# Antibody Fv variants against a bacterial acyl carrier protein

Target, bacterial acyl carrier protein: MTNSQDIAQRVRQVLAQQARLSHDALTLDDTADLYQAGMTSHASVNVMLALEAEFDVEFPDHMLTRAVFASISAITAAVARLTDA

Starting Fv, numbered sequentially along each chain: VH: EVQLVQSGAEVKKPGASVKVSCKASGYTFTDYNLHWVRQAPGQGLEWIGGIMLFFGKIKYRQKFQGRVTMTADTSTSTVYMELSSLRSEDTAVYYCARDVFYIVSTTIYAYFDVWGQGTLVTVSS VL: DVQVTQSPSSLSASVGDRVTITCRSSQSLDSSNGGNGLSWYLHKPGKAPQLLIYEVSNRASGVPDRFSGSGSGTDFTLTISSLQPEDFATYYCMQLVDNIYTFGQGTKVEIK

Predicted structure:
């Protein structure tokens, strides 16, 4: 399993628990827009905090944008950036 | 059409405060960050700080910490910057700018794609 | 603090000249965190700054193809292949490093 695939799988698990999606986070396409799939702004705060705990990272304030949290692939890229240190 | 429209020019005395507005239109206001950049006479562009509207977070350049306050009103799609304890060196044109921020692979991209027309703030005794 | 230095600070050129402006960061990007993009802006007195280049080398919408960007690491270049009358302006690079947006000091391009 590649580092990126491992990150994406763990992101899907966090989303399944926190994002309140209308679809199963484990099967949703990586590029699907999570807000169109039912994630609210409030849920995205909970997702952000759960990702910080899961990966032992802190999102810097400038990363806290709709674009960064809009899809599994976008979240995976941000987490990869923060853990590749 | 994406636009940022700023409030008009201000003349202030040293020690006063100024509050500049930036009204956004043509896009979903909270989807992008908004930043303030100034240019004093004969000087380059200087970033002051920004507001990350989607999560409601604010970042200031350390130089301005304690003198600047940024706020937003989502009902009017307007960001405000207030600068207090004004000095003559705060005389500048103040711009708001929309930030496009994203990550591809592990590379961060951040750039200001749309700018307000600028607001001249003059501080004189 | 990260400093971003442009070279030259000013230059004089004629219409039709090839112009090259460089931008250097005083701090290597957080290479352990991956790369950071750089952008270029055009600024004329009395006008708002205008985005020219984003992601190091991509032209913004409506920007003529005489403008090109390149570079990596700490060194980046803006090239104007054939200077036009409307290109006399001050040019700025900008990058985000350590959560701070930093502009170069600017390069003023003047008519010879």
């Amino acid at each position: 399993m590649t580092n990126s695939q491992d990150i994406a799988q763990r992101v899907r698990q966090v989303l399944a628990q926190q994002a309140r999606l209308s679809h199963d986070a484990l099967t949703l396409d990586d590029t699907a827009d999570l807000y169109q799939a039912g994630m609210t702004s409030h849920a995205s705060v909970n997702v952000m905090l759960a990702l910080e705990a899961e990966f032992d990272v802190e999102f810097p304030d400038h990363m806290l944008t709709r674009a960064v949290f809009a899809s599994i692939s976008a979240i995976t890229a941000a987490v990869a950036r923060l853990t590749d240190a | 059409e994406v636009q940022l429209v700023q409030s008009g020019a201000e003349v202030k005395k040293p020690g006063a405060s100024v509050k500049v507005s930036c009204k956004a239109s043509g896009y979903t206001f909270t989807d992008y960050n908004l930043h303030w950049v100034r240019q004093a006479p004969g000087q380059g562009l200087e970033w002051i700080g920004g507001i990350m509207l989607f999560f409601g977070k604010i970042k200031y350049r350390q130089k301005f910490q304690g003198r600047v306050t940024m706020t937003a009103d989502t009902s009017t799609s307007t960001v405000y910057m207030e600068l207090s304890s004004l000095r003559s060196e705060d005389t500048a044109v103040y711009y708001c700018a929309r930030d496009v921020f994203y990550i591809v692979s592990t590379t961060i991209y951040a750039y200001f794609d749309v700018w307000g027309q600028g607001t001249l703030v003059t501080v004189s005794s | 603090d990260v400093q971003v230095t442009q070279s030259p600070s000013s230059l004089s050129a004629s219409v039709g000249d090839r112009v090259t402006i460089t931008c250097r960061s005083s701090q290597s990007l957080d290479s352990s965190n991956g790369g950071n993009g750089l952008s270029w802006y055009l600024h004329k007195p009395g006008k708002a700054p205008q985005l020219l280049i984003y992601e190091v080398s991509n032209r913004a919408s409506g920007v003529p193809d005489r403008f090109s960007g390149s570079g990596s690491g700490t060194d980046f270049t803006l090239t104007i292949s054939s200077l036009q009358p409307e290109d006399f302006a001050t040019y700025y690079c900008m990058q985000l490093v350590d959560n701070i947006y930093t502009f170069g000091q600017g390069t003023k391009v003047e008519i010879k």

All structures and changes in binding described here are computed predictions, not measurements.

## Step 1: phenylalanine in place of heavy-chain Ile103, tyrosine in place of heavy-chain Ser105

This pair is predicted to bind far worse than the starting baseline and is dropped. Ile103 rests against target Met63, Ala77 and Ala78, while Ser105 grazes Ala77. The variant cannot be placed reliably, and neither mutation can be blamed alone.

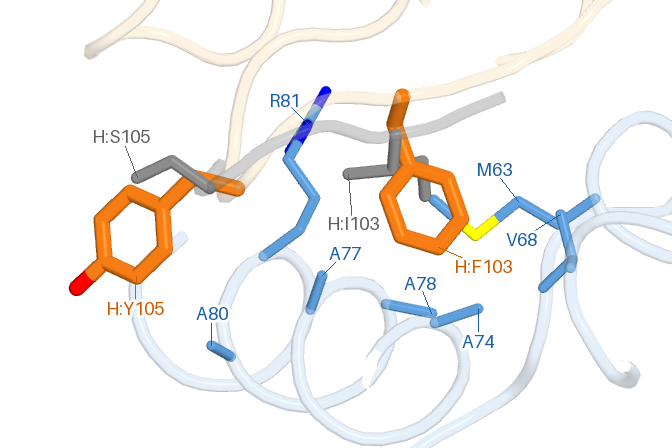
Heavy-chain Phe103 and Tyr105 near target Met63, Ala77 and Ala78, with old side chains gray, new ones orange and target residues blue. Each close-up shows one of several predicted models, with close polar atoms joined by dashes; only those that persist from model to model count as bonds in the text.

## Step 2: tryptophan in place of heavy-chain Thr106, histidine in place of light-chain Ser32

Predicted affinity falls with these larger residues, so the baseline stands. Thr106 contacts target Ala80 and Arg81, with a backbone hydrogen bond to the latter, and Ser32 brushes target Asp84. The new arrangement is too uncertain to explain the loss.

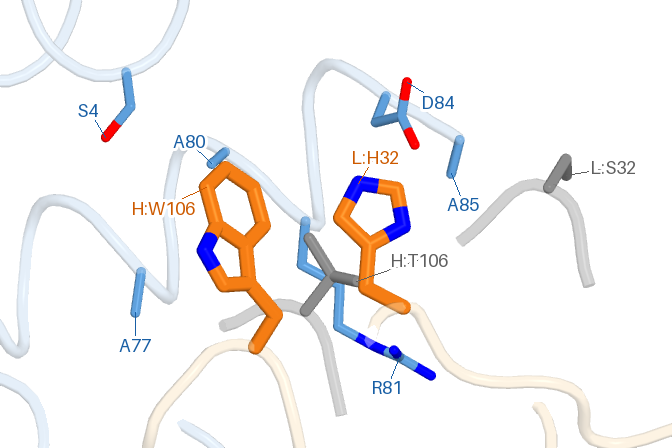
Heavy-chain Trp106 and light-chain His32, with target Ala80, Arg81 and Asp84.

## Step 3: threonine in place of heavy-chain Ser105

Threonine leaves predicted affinity essentially unchanged and is not adopted. Like serine, it only skims the target, reaching Ala80 as well as Ala77. Elsewhere, light-chain Asn33 gains contact with target Asp84, while heavy-chain Phe101 loses target Thr65.

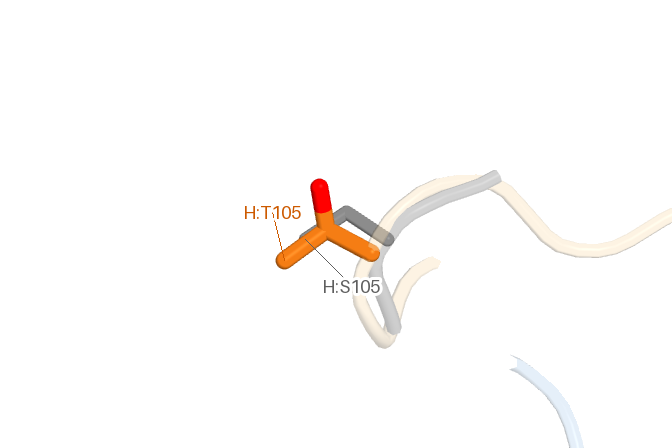
Threonine in place of heavy-chain Ser105.

## Step 4: phenylalanine in place of light-chain Gly37

The modelled interface improves, and Phe37 joins the baseline. Glycine makes no consistent contact, whereas the ring lies against target His62, plausibly covering its imidazole. Other shifts may contribute: heavy-chain Lys57 gains a salt bridge to target Asp61, and light-chain Asn99 a hydrogen bond to that aspartate's backbone. Heavy-chain Asp31, however, loses its salt bridge to target Arg66.

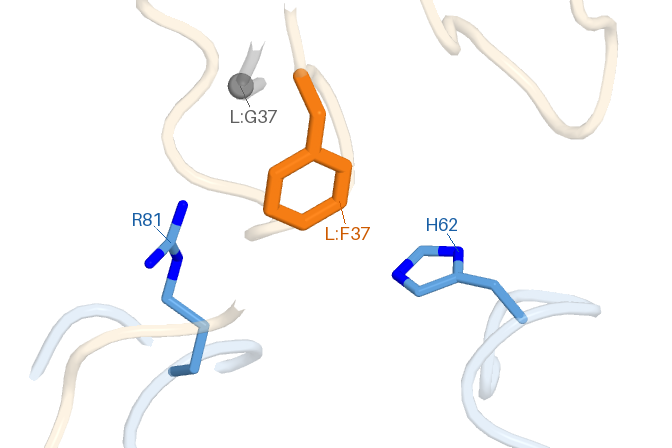
Light-chain Phe37 with target His62 and Arg81, the old binder overlaid on the new pose.

## Step 5: serine in place of heavy-chain Ile108

Predicted affinity rises with serine, which is carried forward. Isoleucine's packing against target Arg81 gives way to a hydrogen bond, suggesting that a small hydroxyl suits this charged neighbour better than a branched hydrocarbon.

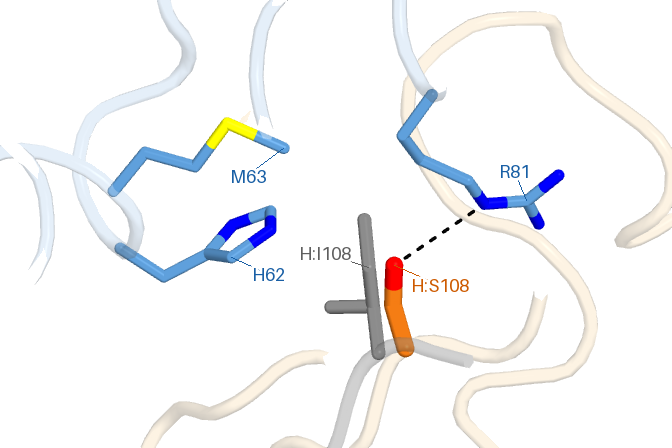
Heavy-chain Ser108 with target His62, Met63 and Arg81.

## Step 6: leucine in place of heavy-chain Met52

Leucine is predicted to be very harmful, so methionine stays. Both contact target Asp61 and Leu64, and heavy-chain Phe55 even gains target Ser44, so the contacts do not explain the result. Methionine's flexible, unbranched chain may simply fit better.

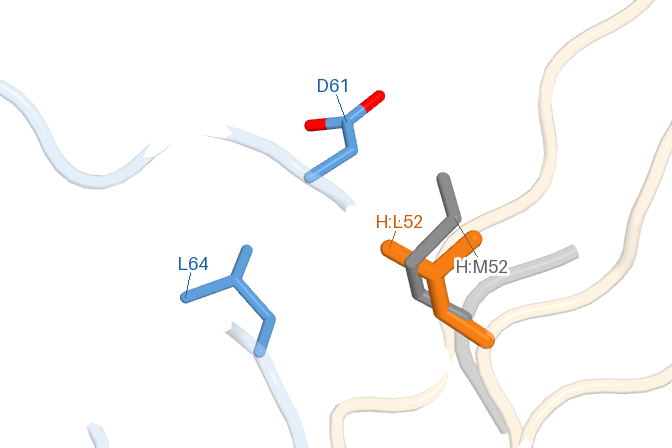
Heavy-chain Leu52 with target Asp61 and Leu64.

## Step 7: glycine in place of light-chain Ser32

Predicted affinity decreases sharply, and glycine is rejected. Serine only grazes target Leu82 and Ala85, which seems too little to account for the loss. Glycine might loosen CDR-L1, but the variant has no dependable structure to confirm this.

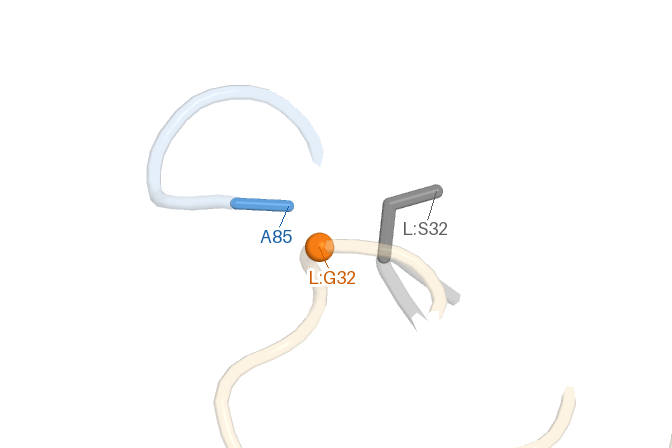
Light-chain Gly32 overlaid on the baseline pose, near target Ala85.

## Step 8: glutamine in place of light-chain Asn99

With glutamine, the modelled interface deteriorates severely, and asparagine remains. Asn99 sits against target Asp61 and hydrogen-bonds to its backbone. An extra methylene could push the amide out of register, although glutamine's position is uncertain.

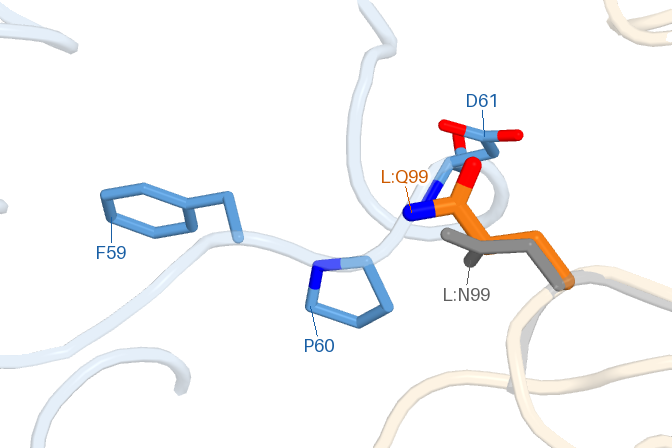
Light-chain Gln99 overlaid on the baseline pose, with target Phe59, Pro60 and Asp61.

## Step 9: threonine in place of heavy-chain Phe54, tyrosine in place of heavy-chain Phe101

Together these mutations are predicted to be very harmful, and neither is kept. Phe54 contacts target Tyr35, Ser41, Thr65 and Arg66, while Phe101 meets target His62, Met63 and Val68. Removing one ring or burying a hydroxyl on the other could be costly, but the variant yields no trustworthy pose.

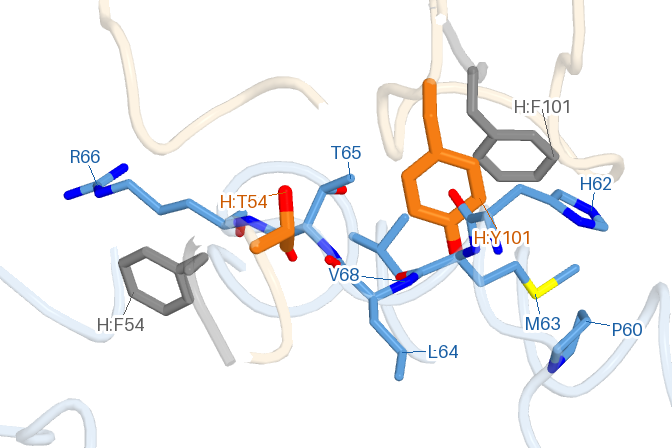
Heavy-chain Thr54 and Tyr101 overlaid on the baseline pose, with target His62, Met63, Thr65 and Arg66.

## Step 10: leucine in place of light-chain Gly34

The leucine variant is predicted to bind worse and is set aside. Glycine scarcely reaches target Arg81, whereas leucine packs against both Arg81 and Leu82. Added contact does not explain a loss; perhaps the loop needs glycine's backbone freedom.

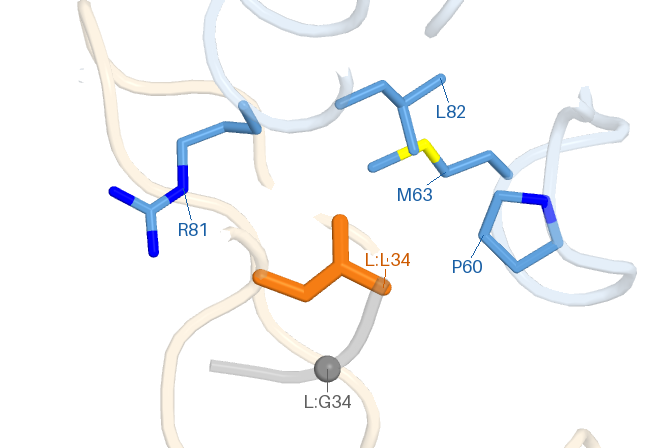
Light-chain Leu34 with target Arg81 and Leu82, the old binder overlaid on the new pose.

## Step 11: arginine in place of heavy-chain Asn33

Predicted affinity falls steeply with arginine, leaving the baseline unchanged. Asn33 lightly touches target Asp61, His62, Leu64 and Thr65. Despite the nearby acid, there may be no room for a long cationic side chain, though its placement is unresolved.

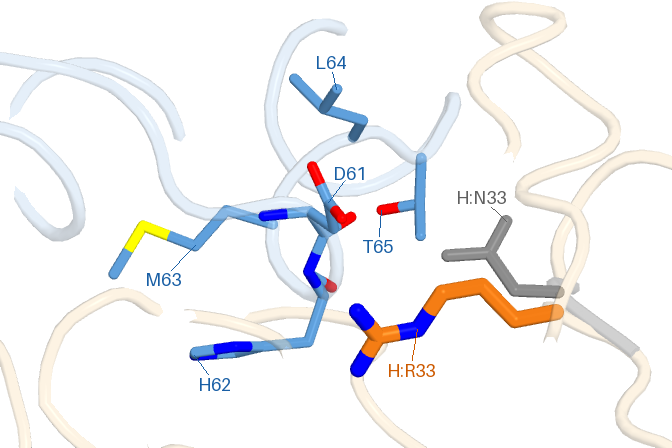
Heavy-chain Arg33 overlaid on the baseline pose, with target Asp61 through Thr65.

## Step 12: glutamate in place of heavy-chain Asp99, tyrosine in place of heavy-chain Ile103

This pair is predicted to bind better and enters the baseline. The longer glutamate rests against target His62, which aspartate hardly reaches. Tyrosine keeps target Ala78 and trades Ala77 for Arg81, whose guanidinium can pair favourably with a ring. Heavy-chain Ser105 gains a backbone hydrogen bond to Arg81, while heavy-chain Phe54 loses target Thr65. The two mutations' contributions cannot be separated.

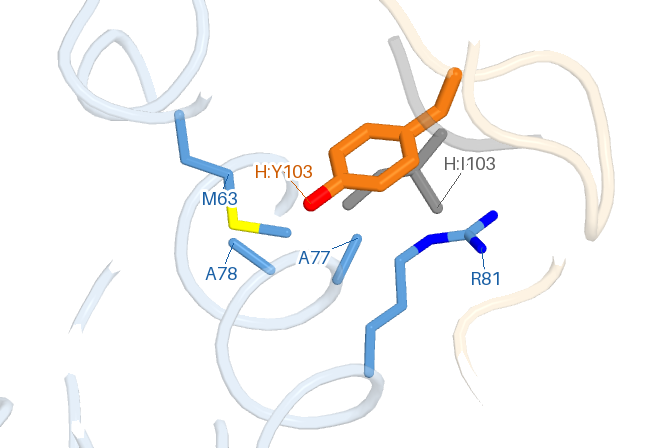
Heavy-chain Tyr103 with target Met63, Ala77, Ala78 and Arg81.

## Step 13: tyrosine in place of heavy-chain Met52, glycine in place of light-chain Phe37

The modelled interface deteriorates greatly, and both mutations are discarded. Glycine removes the ring on target His62, and tyrosine may crowd the space methionine fills beside target Asp61 and Leu64. No reliable pose emerges, but steps 4 and 6 make both plausible causes.

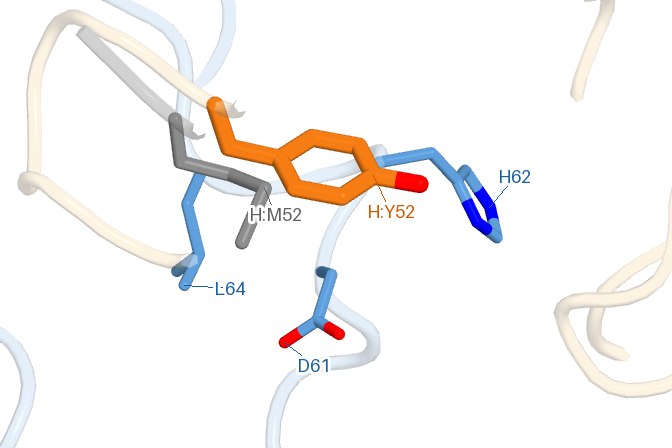
Heavy-chain Tyr52 with target Asp61, His62 and Leu64.

## Step 14: aspartate in place of heavy-chain Thr107, asparagine in place of light-chain Ser32

The combination is predicted to be harmless but offers no gain, so the baseline holds. Aspartate, like threonine, merely brushes target Arg81, and asparagine gives up serine's contact with target Ala85. Both contacts appear peripheral.

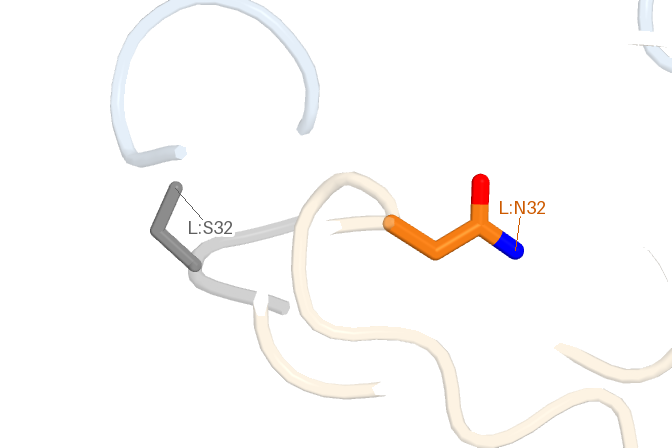
Light-chain Asn32, the old binder overlaid on the new pose.

## Step 15: valine in place of heavy-chain Phe55

Predicted affinity decreases with valine, and phenylalanine is retained. The ring spans target Val45, Met48, Leu64, Thr65 and Phe69, while valine reaches only Val45 and Leu64. It probably underfills this largely hydrophobic patch, and new contacts from heavy-chain Asp31 and Phe54 do not compensate.

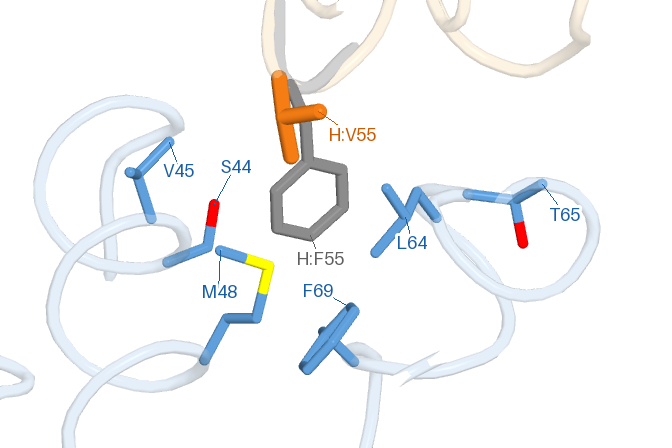
Heavy-chain Val55 with target Val45, Met48, Leu64 and Phe69.

## Final design and what the predictions favour

The best design, from step 12, is predicted to bind far better than the start. It carries light-chain Phe37 and heavy-chain Glu99, Tyr103 and Ser108.

Final sequence: VH: EVQLVQSGAEVKKPGASVKVSCKASGYTFTDYNLHWVRQAPGQGLEWIGGIMLFFGKIKYRQKFQGRVTMTADTSTSTVYMELSSLRSEDTAVYYCAREVFYYVSTTSYAYFDVWGQGTLVTVSS VL: DVQVTQSPSSLSASVGDRVTITCRSSQSLDSSNGGNFLSWYLHKPGKAPQLLIYEVSNRASGVPDRFSGSGSGTDFTLTISSLQPEDFATYYCMQLVDNIYTFGQGTKVEIK

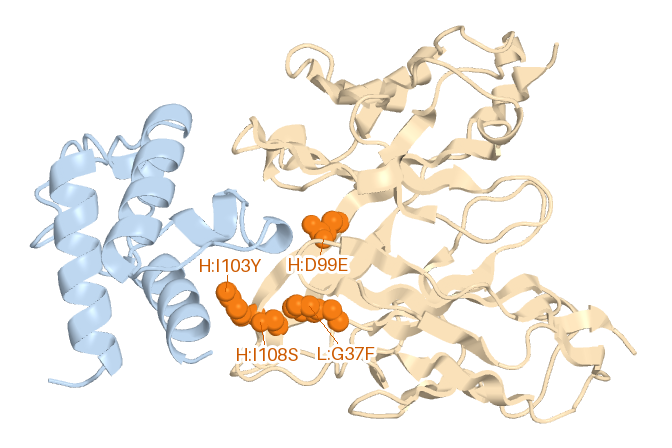
The final complex, with the target pale blue, the binder pale orange and side chains that differ from the start as orange spheres.

The predictions favour enclosing target His62 with light-chain Phe37 and Leu96 and heavy-chain Glu99 and Phe101. Target Asp61 takes polar partners: a salt bridge from heavy-chain Lys57, and hydrogen bonds to its backbone from the short amides of heavy-chain Asn33 and light-chain Asn99.

On the heavy chain, the models prefer flexible Met52 beside target Leu64 and aromatic Phe55 on the patch around target Val45, Met48 and Phe69, with Phe54 against target Tyr35 and Arg66. Near target Arg81, they favour a small polar residue at heavy-chain 108, although its hydrogen bond is not evident in the final model, and heavy-chain Tyr103, tested only alongside Glu99.

The predictions argue against lengthening either asparagine, branching heavy-chain 52, shrinking heavy-chain 55, or placing glycine at light-chain 32 or leucine at light-chain 34. Neither a conservative substitution nor an added contact guarantees a better modelled interface.